Shaping a nanobody against an Amygdalobacter acyltransferase

The target is an acyltransferase from Amygdalobacter: MKIVPLNVADSKKPKIESLPETFQLAKGWRRSVIKLVEFGLRRYYCITISPDFNRLNSEILALDEQTKRPYVIISNHQNFWDVPLIILAVSAWIDWVCKNELFDVPLFGNFLRKWAAIPFNRHKLDLTAIKTIIKRLKDKRIVGIFPQGHRCKTKEELLVYQPQSTIVNLIRKTHARVLLIGIAGEFKFHSKLELQMLPAFDLADFYDTDQSDDEIAYDLMRKVYTLAKKDYPTYDEMKQFKERHNEHTK

The starting nanobody, numbered sequentially along its chain: EVQLVESGGGLVQPGGSLTLSCAASGFYVEVSRLAWYRQAPGKKRELVAGIPGFEKKIYMDSVKGRFTISRDNAKNSVYLQMNSLRAEDTAVYYCARIGRGGRIRDGGGASWGQGTLVTVSS

Computed backbone of the complex, before any changes:
């Protein structure tokens, strides 16, 4: 029998924080945080969540080890509260991709790590973040991503912060299902906020194999903005903007 | 199980109109590539109209301006509005969902309905 030292001053095993179970309702302190945030949000905003989320949640929570699959959630991003709103709508646990700087904030950084959040440096190619996202999806988790990489409120911002086509490659490599969510409304006191979704789908069932990753990334976001009941530039406008700014802008 | 059930076919005079319907089950039309094909006696099945994932709706040249493909996501149904019908439009019309790895233009990997007969005759 091997004796395991119980009083090692520095654990010989790294302290591996267990990630929340993906296809279960949140439990313990995480559930308490979600309920507290829900109370505040519903008191401040008039939130409407499409009934289609009930069907999604029933399907996701019924999955078992043999039937579970990874999902990539894609949404429009206009406000800090976008993530909590989607958490209210989707019962499964979502590993959110968050900007790297938030993980350096005292106490909050550890909260994000315990929340299964994934740090991402949006100012350069972040291979470590990409590898983490791929691993989470290969482990059959759900990852939430805003492909624009920035909160967008104006047409100029939509043209500047075009969706990152690397998300399409991530989805293909992991065989993840795509879940498109649109957030409608404005973030003002007592304003109506509405969440809508498309049925989850596989890229291979919806796009031709010769469709470019840029075209697919654009179309995914266009569909999100239709769900959000907000205008979105045409593909030609996006291309023309890139061509005029290709030396020093995206 | 994927199922497609066409209806609305029949006999119509030249210049007349018909609306074909296709009820889908086992998948969502909202996130699918969809098409109508037709097969006249002695001819091979040919694309009439399609709804791809990204691109604009597709129509064969002989039906442009006369036929309109559409879908109703709430009813999970696909439609083909046929106007200004001609005798050469006489065929069995098939609703299709284009399969993984397939293309609308060639119908690869498609799931098909049983078809509905359209006869354009005086």

Nothing is measured in a lab: every structure and effect here is a computed prediction.

Q: What does p.Glu30Ile/p.Arg33Val do in the binder's CDR1?

A: It is expected to hurt badly. In the starting design, binder Glu30 rests on target Leu198, while Arg33 hydrogen-bonds to the target's Ala204 backbone, lies against Phe206 and Tyr207, and forms a salt bridge with Asp208. The mutant cannot be placed reliably. Valine lacks arginine's reach and charge, a plausible cause, though either change could contribute.

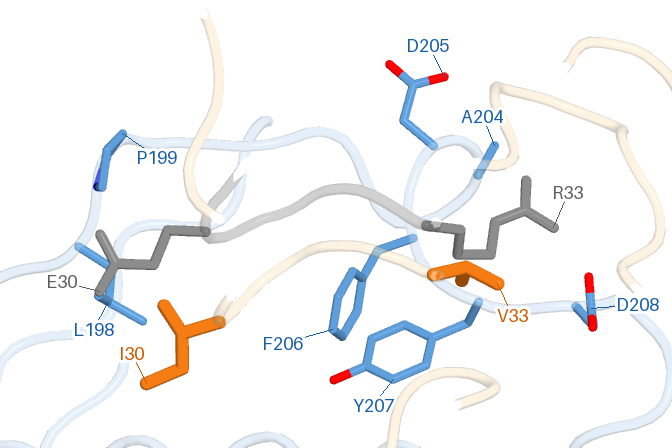
Binder p.Glu30Ile/p.Arg33Val near target Leu198, Phe206 and Asp208, with old side chains gray, new ones orange and target residues blue. Here and below, any dashes link polar atoms that lie close in one sampled model; the text counts only contacts that most of the models share.

Q: How about p.Ser32Leu/p.Phe54Asn, spanning CDR1 and CDR2?

A: This too is expected to hurt greatly. Binder Ser32 only grazes target Phe206, but Phe54 spreads over target Tyr207, Gln211, Glu215, Tyr218 and Asp219. No dependable binding mode emerges, perhaps because leucine crowds its surroundings or asparagine covers too little surface.

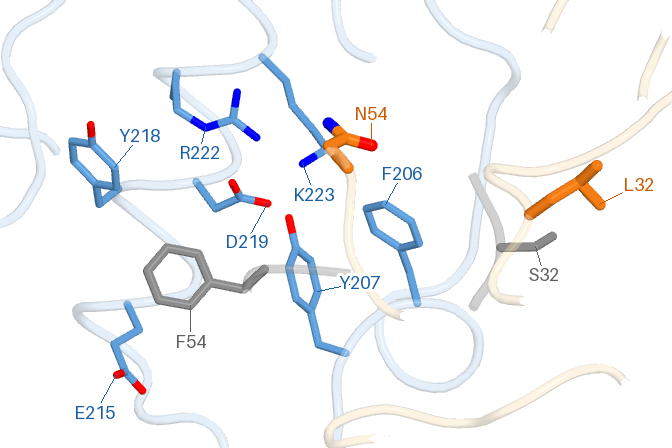
Binder p.Ser32Leu/p.Phe54Asn, overlaid on the earlier pose, near target Phe206, Tyr207 and Asp219.

Q: What follows from p.Arg100Gly/p.Arg103Thr in CDR3?

A: The pair is expected to help, and this mutant becomes the incumbent, the design that subsequent changes build on. Binder Arg100 gives up salt bridges to target Asp202 and Asp205, and the glycine backbone hydrogen-bonds to Asp205 instead. Binder Thr103 settles against target Asp208, which Arg103 scarcely reached. The backbones of binder Gly102 and Ile104 gain hydrogen bonds to target Thr209 and Asp208, respectively. Smaller side chains may let the loop lie closer.

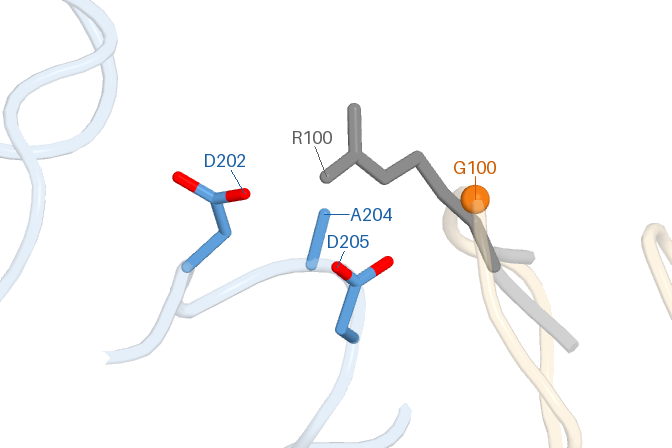
Binder p.Arg100Gly beside target Asp202, Ala204 and Asp205.

Q: How does p.Val31Met/p.Ser32Val fare in CDR1?

A: It is expected to hurt severely. Binder Val31 nestles against the target loop residues Leu198, Pro199 and Phe201, and Ser32 brushes target Asp205 and Phe206. The mutant's placement becomes uncertain, suggesting that one or both positions lack room for a larger side chain.

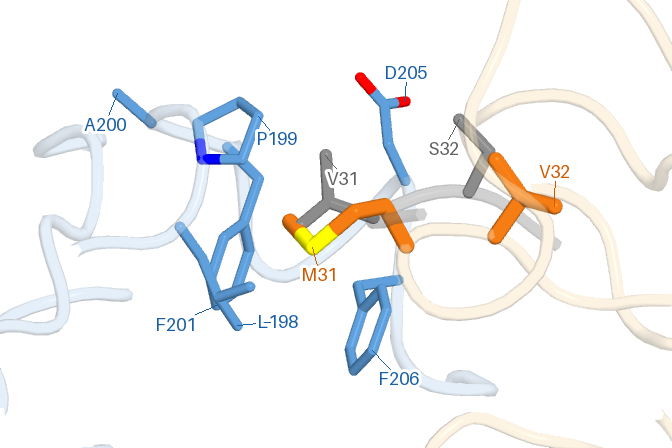
Binder p.Val31Met/p.Ser32Val near target Leu198, Pro199, Phe201 and Phe206.

Q: And p.Phe54Leu/p.Lys56Arg in CDR2?

A: Little difference is expected, so the incumbent stays. Binder Leu54 keeps the ring's contacts except target Tyr218. Arg56 forms a salt bridge with target Glu215, where lysine had no consistent partner. Both changes may be neutral, or they may cancel.

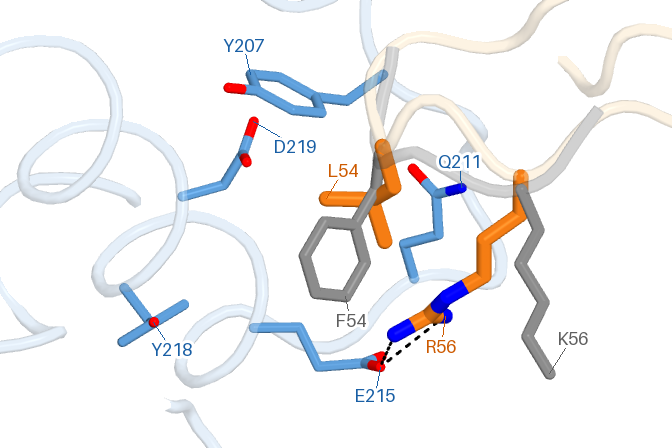
Binder p.Phe54Leu/p.Lys56Arg beside target Tyr207, Glu215 and Tyr218.

Q: What happens with p.Glu30Trp/p.Gly53Ala?

A: These changes are expected to hurt a great deal. In the incumbent, Glu30 touches target Leu198, and the backbone of CDR2's Gly53 hydrogen-bonds to target Lys223 and the Phe206 backbone. The mutant has no reliable docking position. Such a close approach may leave no space for even a methyl group, though the bulky tryptophan could also be responsible.

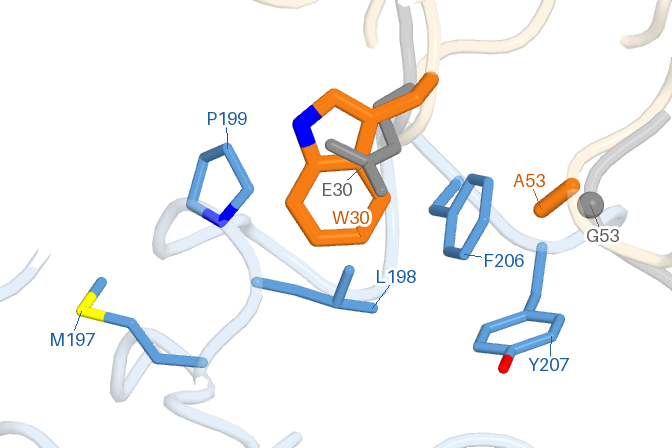
Binder p.Glu30Trp/p.Gly53Ala, overlaid on the earlier pose, near target Leu198 and Phe206.

Q: What is the effect of p.Arg33Ile/p.Gly53Tyr?

A: It is expected to hurt badly. Binder Arg33 and Gly53 both hold the target around Phe206, where a helix gives way to a loop, and no convincing complex is modelled without them. Isoleucine cannot supply arginine's side-chain hydrogen bonds or salt bridge, and tyrosine may push the backbones apart.

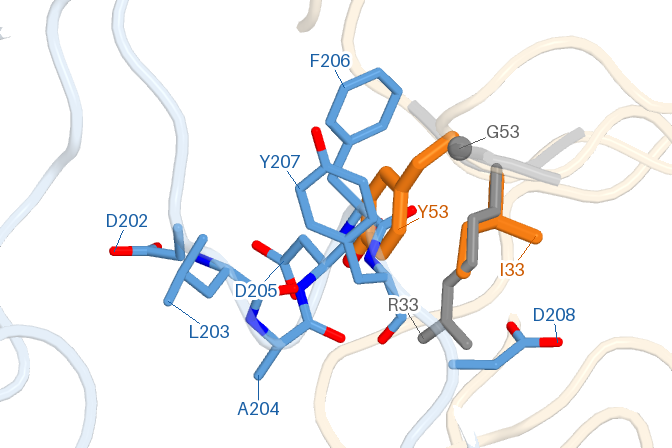
Binder p.Arg33Ile/p.Gly53Tyr, overlaid on the earlier pose, along target Asp202 through Asp208.

Q: How do the neighboring changes p.Gly53Phe/p.Phe54Lys compare with the incumbent?

A: They are expected to hurt sharply, leaving the binder's position unresolved. A ring at binder position 53 could obstruct the backbone bond to target Phe206, while lysine replaces the flat surface lying against target Tyr207 with a flexible, charged chain.

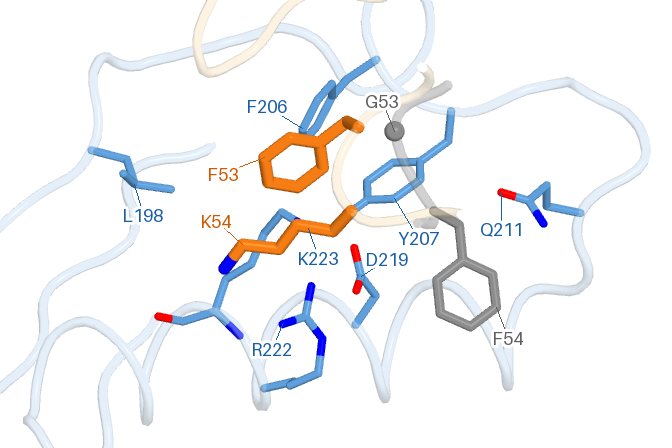
Binder p.Gly53Phe/p.Phe54Lys, overlaid on the earlier pose, near target Phe206, Tyr207 and Lys223.

Q: What comes of p.Phe54Gln/p.Gly100Pro?

A: The result is expected to be about neutral, and neither change is kept. Binder Gln54 hydrogen-bonds to target Gln211 and leans on Asp219, while Val31 gains contact with target Phe206. Pro100, lacking a backbone NH, only skims target Ala204 and Asp205, and binder Gly101 and Gly102 lose their backbone bonds to target Ala204 and Thr209. Gains may offset losses.

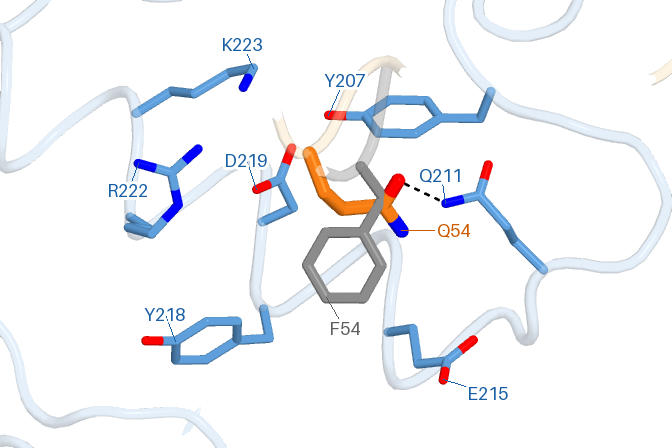
Binder p.Phe54Gln beside target Tyr207, Gln211 and Asp219.

Q: What about p.Gly99Glu/p.Thr103Ser in CDR3?

A: This mutant is expected to hurt. Binder Glu99, like the glycine, hardly meets target Ala204 and Asp205, but it brings negative charge near an acidic patch. Ser103, without threonine's methyl group, retains only slight contact with target Asp208. The backbone bonds from binder Gly102 and Ile104 disappear, suggesting a less well seated loop.

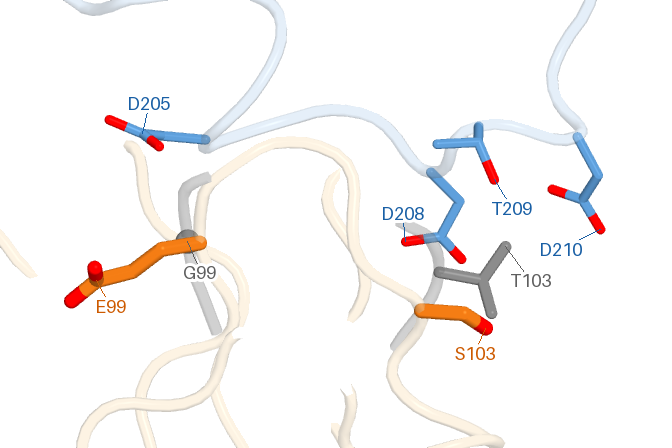
Binder p.Gly99Glu/p.Thr103Ser near target Asp205, Asp208 and Thr209.

Q: Where does p.Gly100His/p.Thr103Tyr lead?

A: It is expected to hurt greatly. Binder His100 lies against target Ala204 in place of glycine's bond to Asp205, and Tyr103 leaves target Asp208 to graze Thr209. Binder Gly101 and Gly102 lose their backbone bonds, and Arg33 comes away from target Tyr207. The added bulk probably displaces the loop.

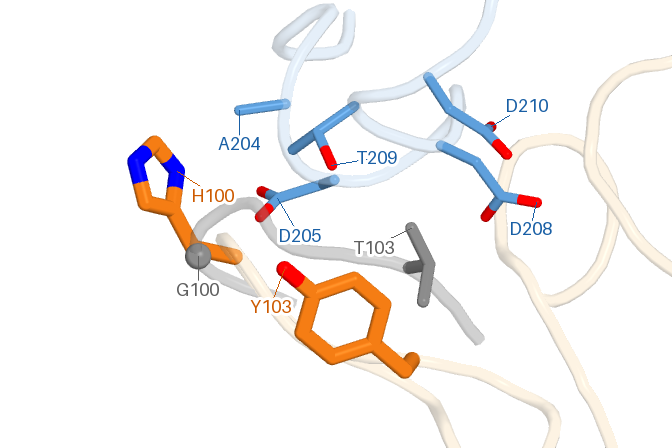
Binder p.Gly100His/p.Thr103Tyr near target Ala204, Asp205, Asp208 and Thr209.

Q: How does p.Phe54Leu/p.Arg97Lys turn out?

A: It is expected neither to help nor to hurt appreciably, and the incumbent stands. Binder Leu54 still covers target Tyr207, Gln211 and Asp219. In CDR3, Lys97 loses arginine's salt bridge to target Asp205, which suggests that this bridge is dispensable here.

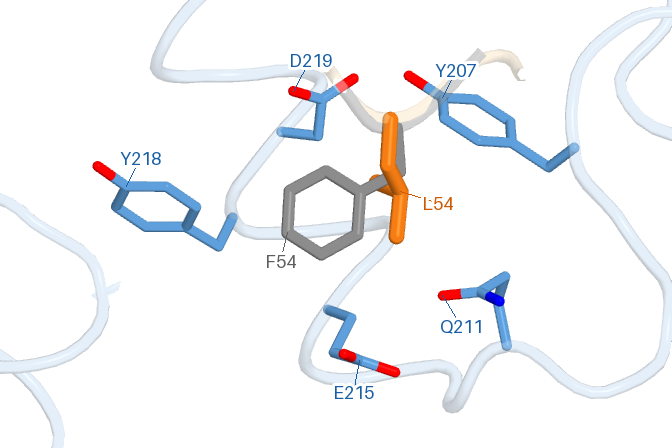
Binder p.Phe54Leu beside target Tyr207, Gln211 and Asp219.

Q: What does p.Gly53Val/p.Gly99Pro do?

A: Together the changes are expected to hurt severely, with no trustworthy arrangement of the two proteins. Branched valine may block the binder's backbone approach to target Phe206 and Lys223. Binder Gly99 has little direct contact, but proline there could distort CDR3.

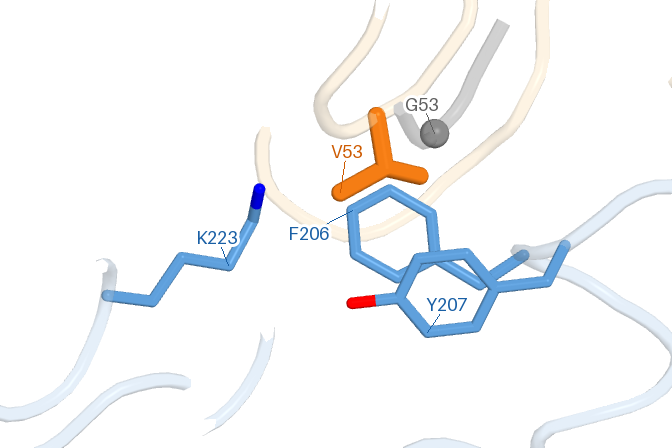
Binder p.Gly53Val, overlaid on the earlier pose, near target Phe206, Tyr207 and Lys223.

Q: And p.Arg33Asn/p.Glu55Asp?

A: This pair is expected to hurt badly. The incumbent's Arg33 forms a salt bridge with target Asp208, and its CDR2 residue Glu55 forms another with target Arg222. The mutant cannot be docked with confidence. Asparagine is shorter and uncharged, and aspartate keeps its charge with less reach, so either pairing could suffer.

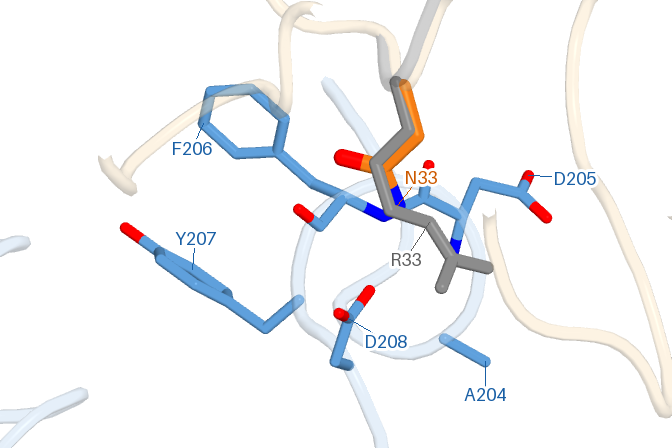
Binder p.Arg33Asn, overlaid on the earlier pose, along target Ala204 through Asp208.

Q: What is predicted for p.Val31Leu/p.Gly53Ser?

A: Though modest, these changes are expected to hurt a great deal, and no clear binding mode remains. Leucine may overfill the space by target Leu198, Pro199 and Phe201, or serine may disturb the backbone pairing with target Phe206.

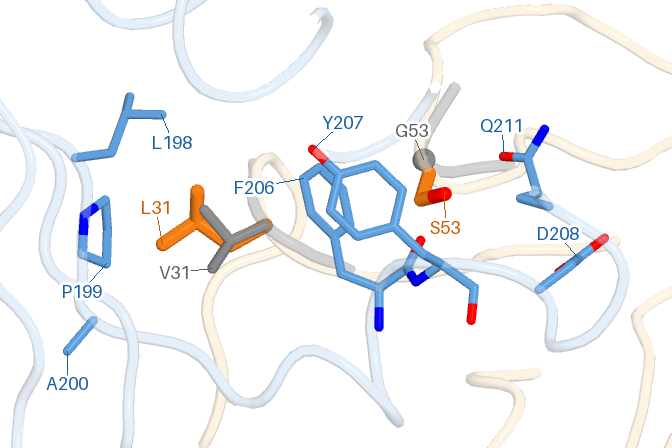
Binder p.Val31Leu/p.Gly53Ser, overlaid on the earlier pose, near target Leu198, Pro199 and Phe206.

Q: How does CDR3 respond to p.Arg97Asn/p.Gly100His?

A: The mutant is expected to hurt sharply. Binder Asn97 loses the salt bridge to target Asp205. His100 touches target Ala204 and hydrogen-bonds to Asp205, and binder Glu30 picks up target Pro199, but the backbone bonds from binder Gly101, Gly102 and Ile104 all vanish. Both His100 mutants disrupt this loop, which casts suspicion on histidine without isolating it.

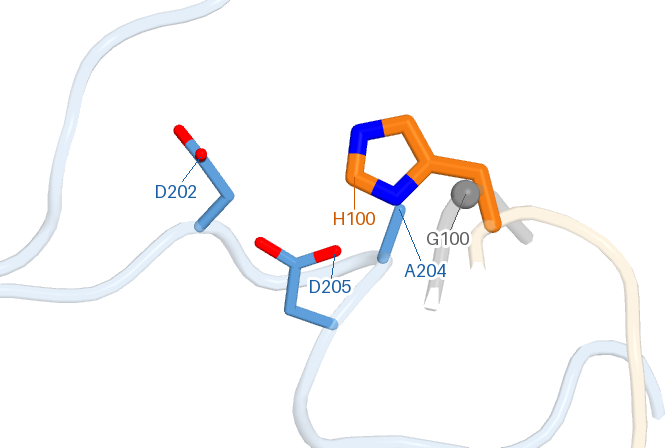
Binder p.Gly100His beside target Asp202, Ala204 and Asp205.

Q: What happens with p.Pro52Tyr/p.Gly99Ser, in CDR2 and CDR3?

A: It is expected to help, and it becomes the incumbent. Binder Pro52 only brushed target Phe206, whereas Tyr52 lies against Asp208 and Gln211. Ser99 makes fuller contact with target Asp205, and binder Arg33 gains a backbone-to-backbone bond to that residue. Binder Phe54 shifts from target Tyr207 toward Leu180 and Leu198, while Val31 loses target Pro199 and Gly53 its bond to target Lys223. Filling loosely occupied space may explain the gain, but neither change can be credited alone.

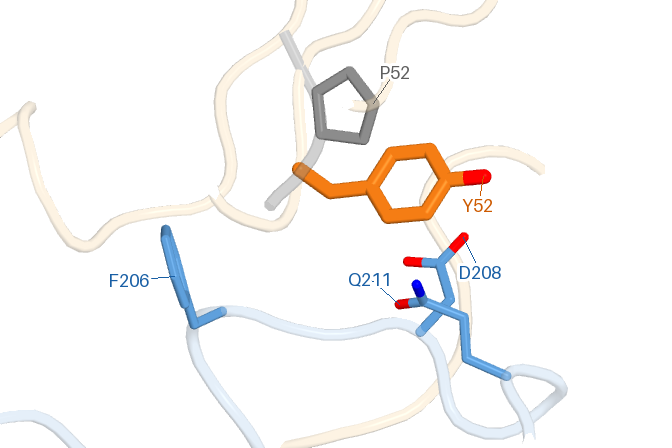
Binder p.Pro52Tyr beside target Phe206, Asp208 and Gln211.

The best design overall carries p.Pro52Tyr/p.Gly99Ser/p.Arg100Gly/p.Arg103Thr, which together are expected to help greatly over the start and give a confidently modelled interface: EVQLVESGGGLVQPGGSLTLSCAASGFYVEVSRLAWYRQAPGKKRELVAGIYGFEKKIYMDSVKGRFTISRDNAKNSVYLQMNSLRAEDTAVYYCARISGGGTIRDGGGASWGQGTLVTVSS

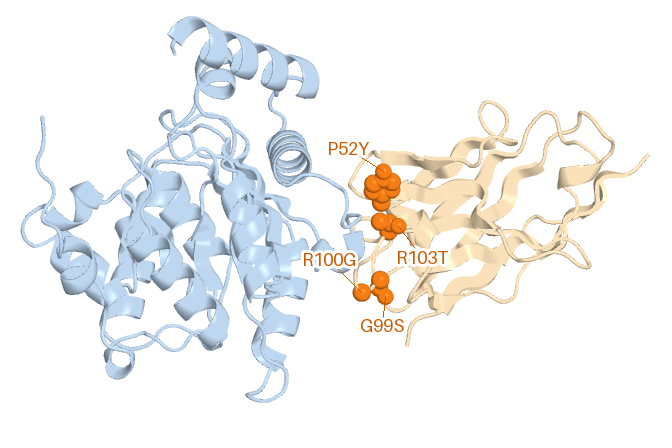
The whole final complex, with the target pale blue, the binder pale orange and side chains that differ from the start as orange spheres.

The predictions favor a binder that hugs target Ala204 through Thr209, largely through backbone hydrogen bonds. Binder Arg33 supplies a long, positive side chain that spans this stretch and pairs with target Asp208, while Gly53 allows a close approach to target Phe206. Binder Val31 offers a compact hydrophobic group to target Leu198 and Phe201. Every mutant altering one of these three fares far worse, although always alongside a second change.

In CDR3, the predictions favor small residues, with Ser99, glycines at 100 to 102 and Thr103 following target Asp205, Asp208 and Thr209. In CDR2, Tyr52 adds a broad polar ring against target Asp208 and Gln211. Binder Phe54 ends up among the target's hydrophobic Leu180, Leu198, Phe201, Phe206 and Leu220, though mutants carrying leucine or glutamine there hold level in the earlier arrangement.

The predictions argue against adding a side chain at binder position 53, shortening Arg33, enlarging positions 31 and 32, or placing bulky aromatic rings at 100 and 103. Even on this acidic surface, a close backbone fit appears to count for more than extra salt bridges.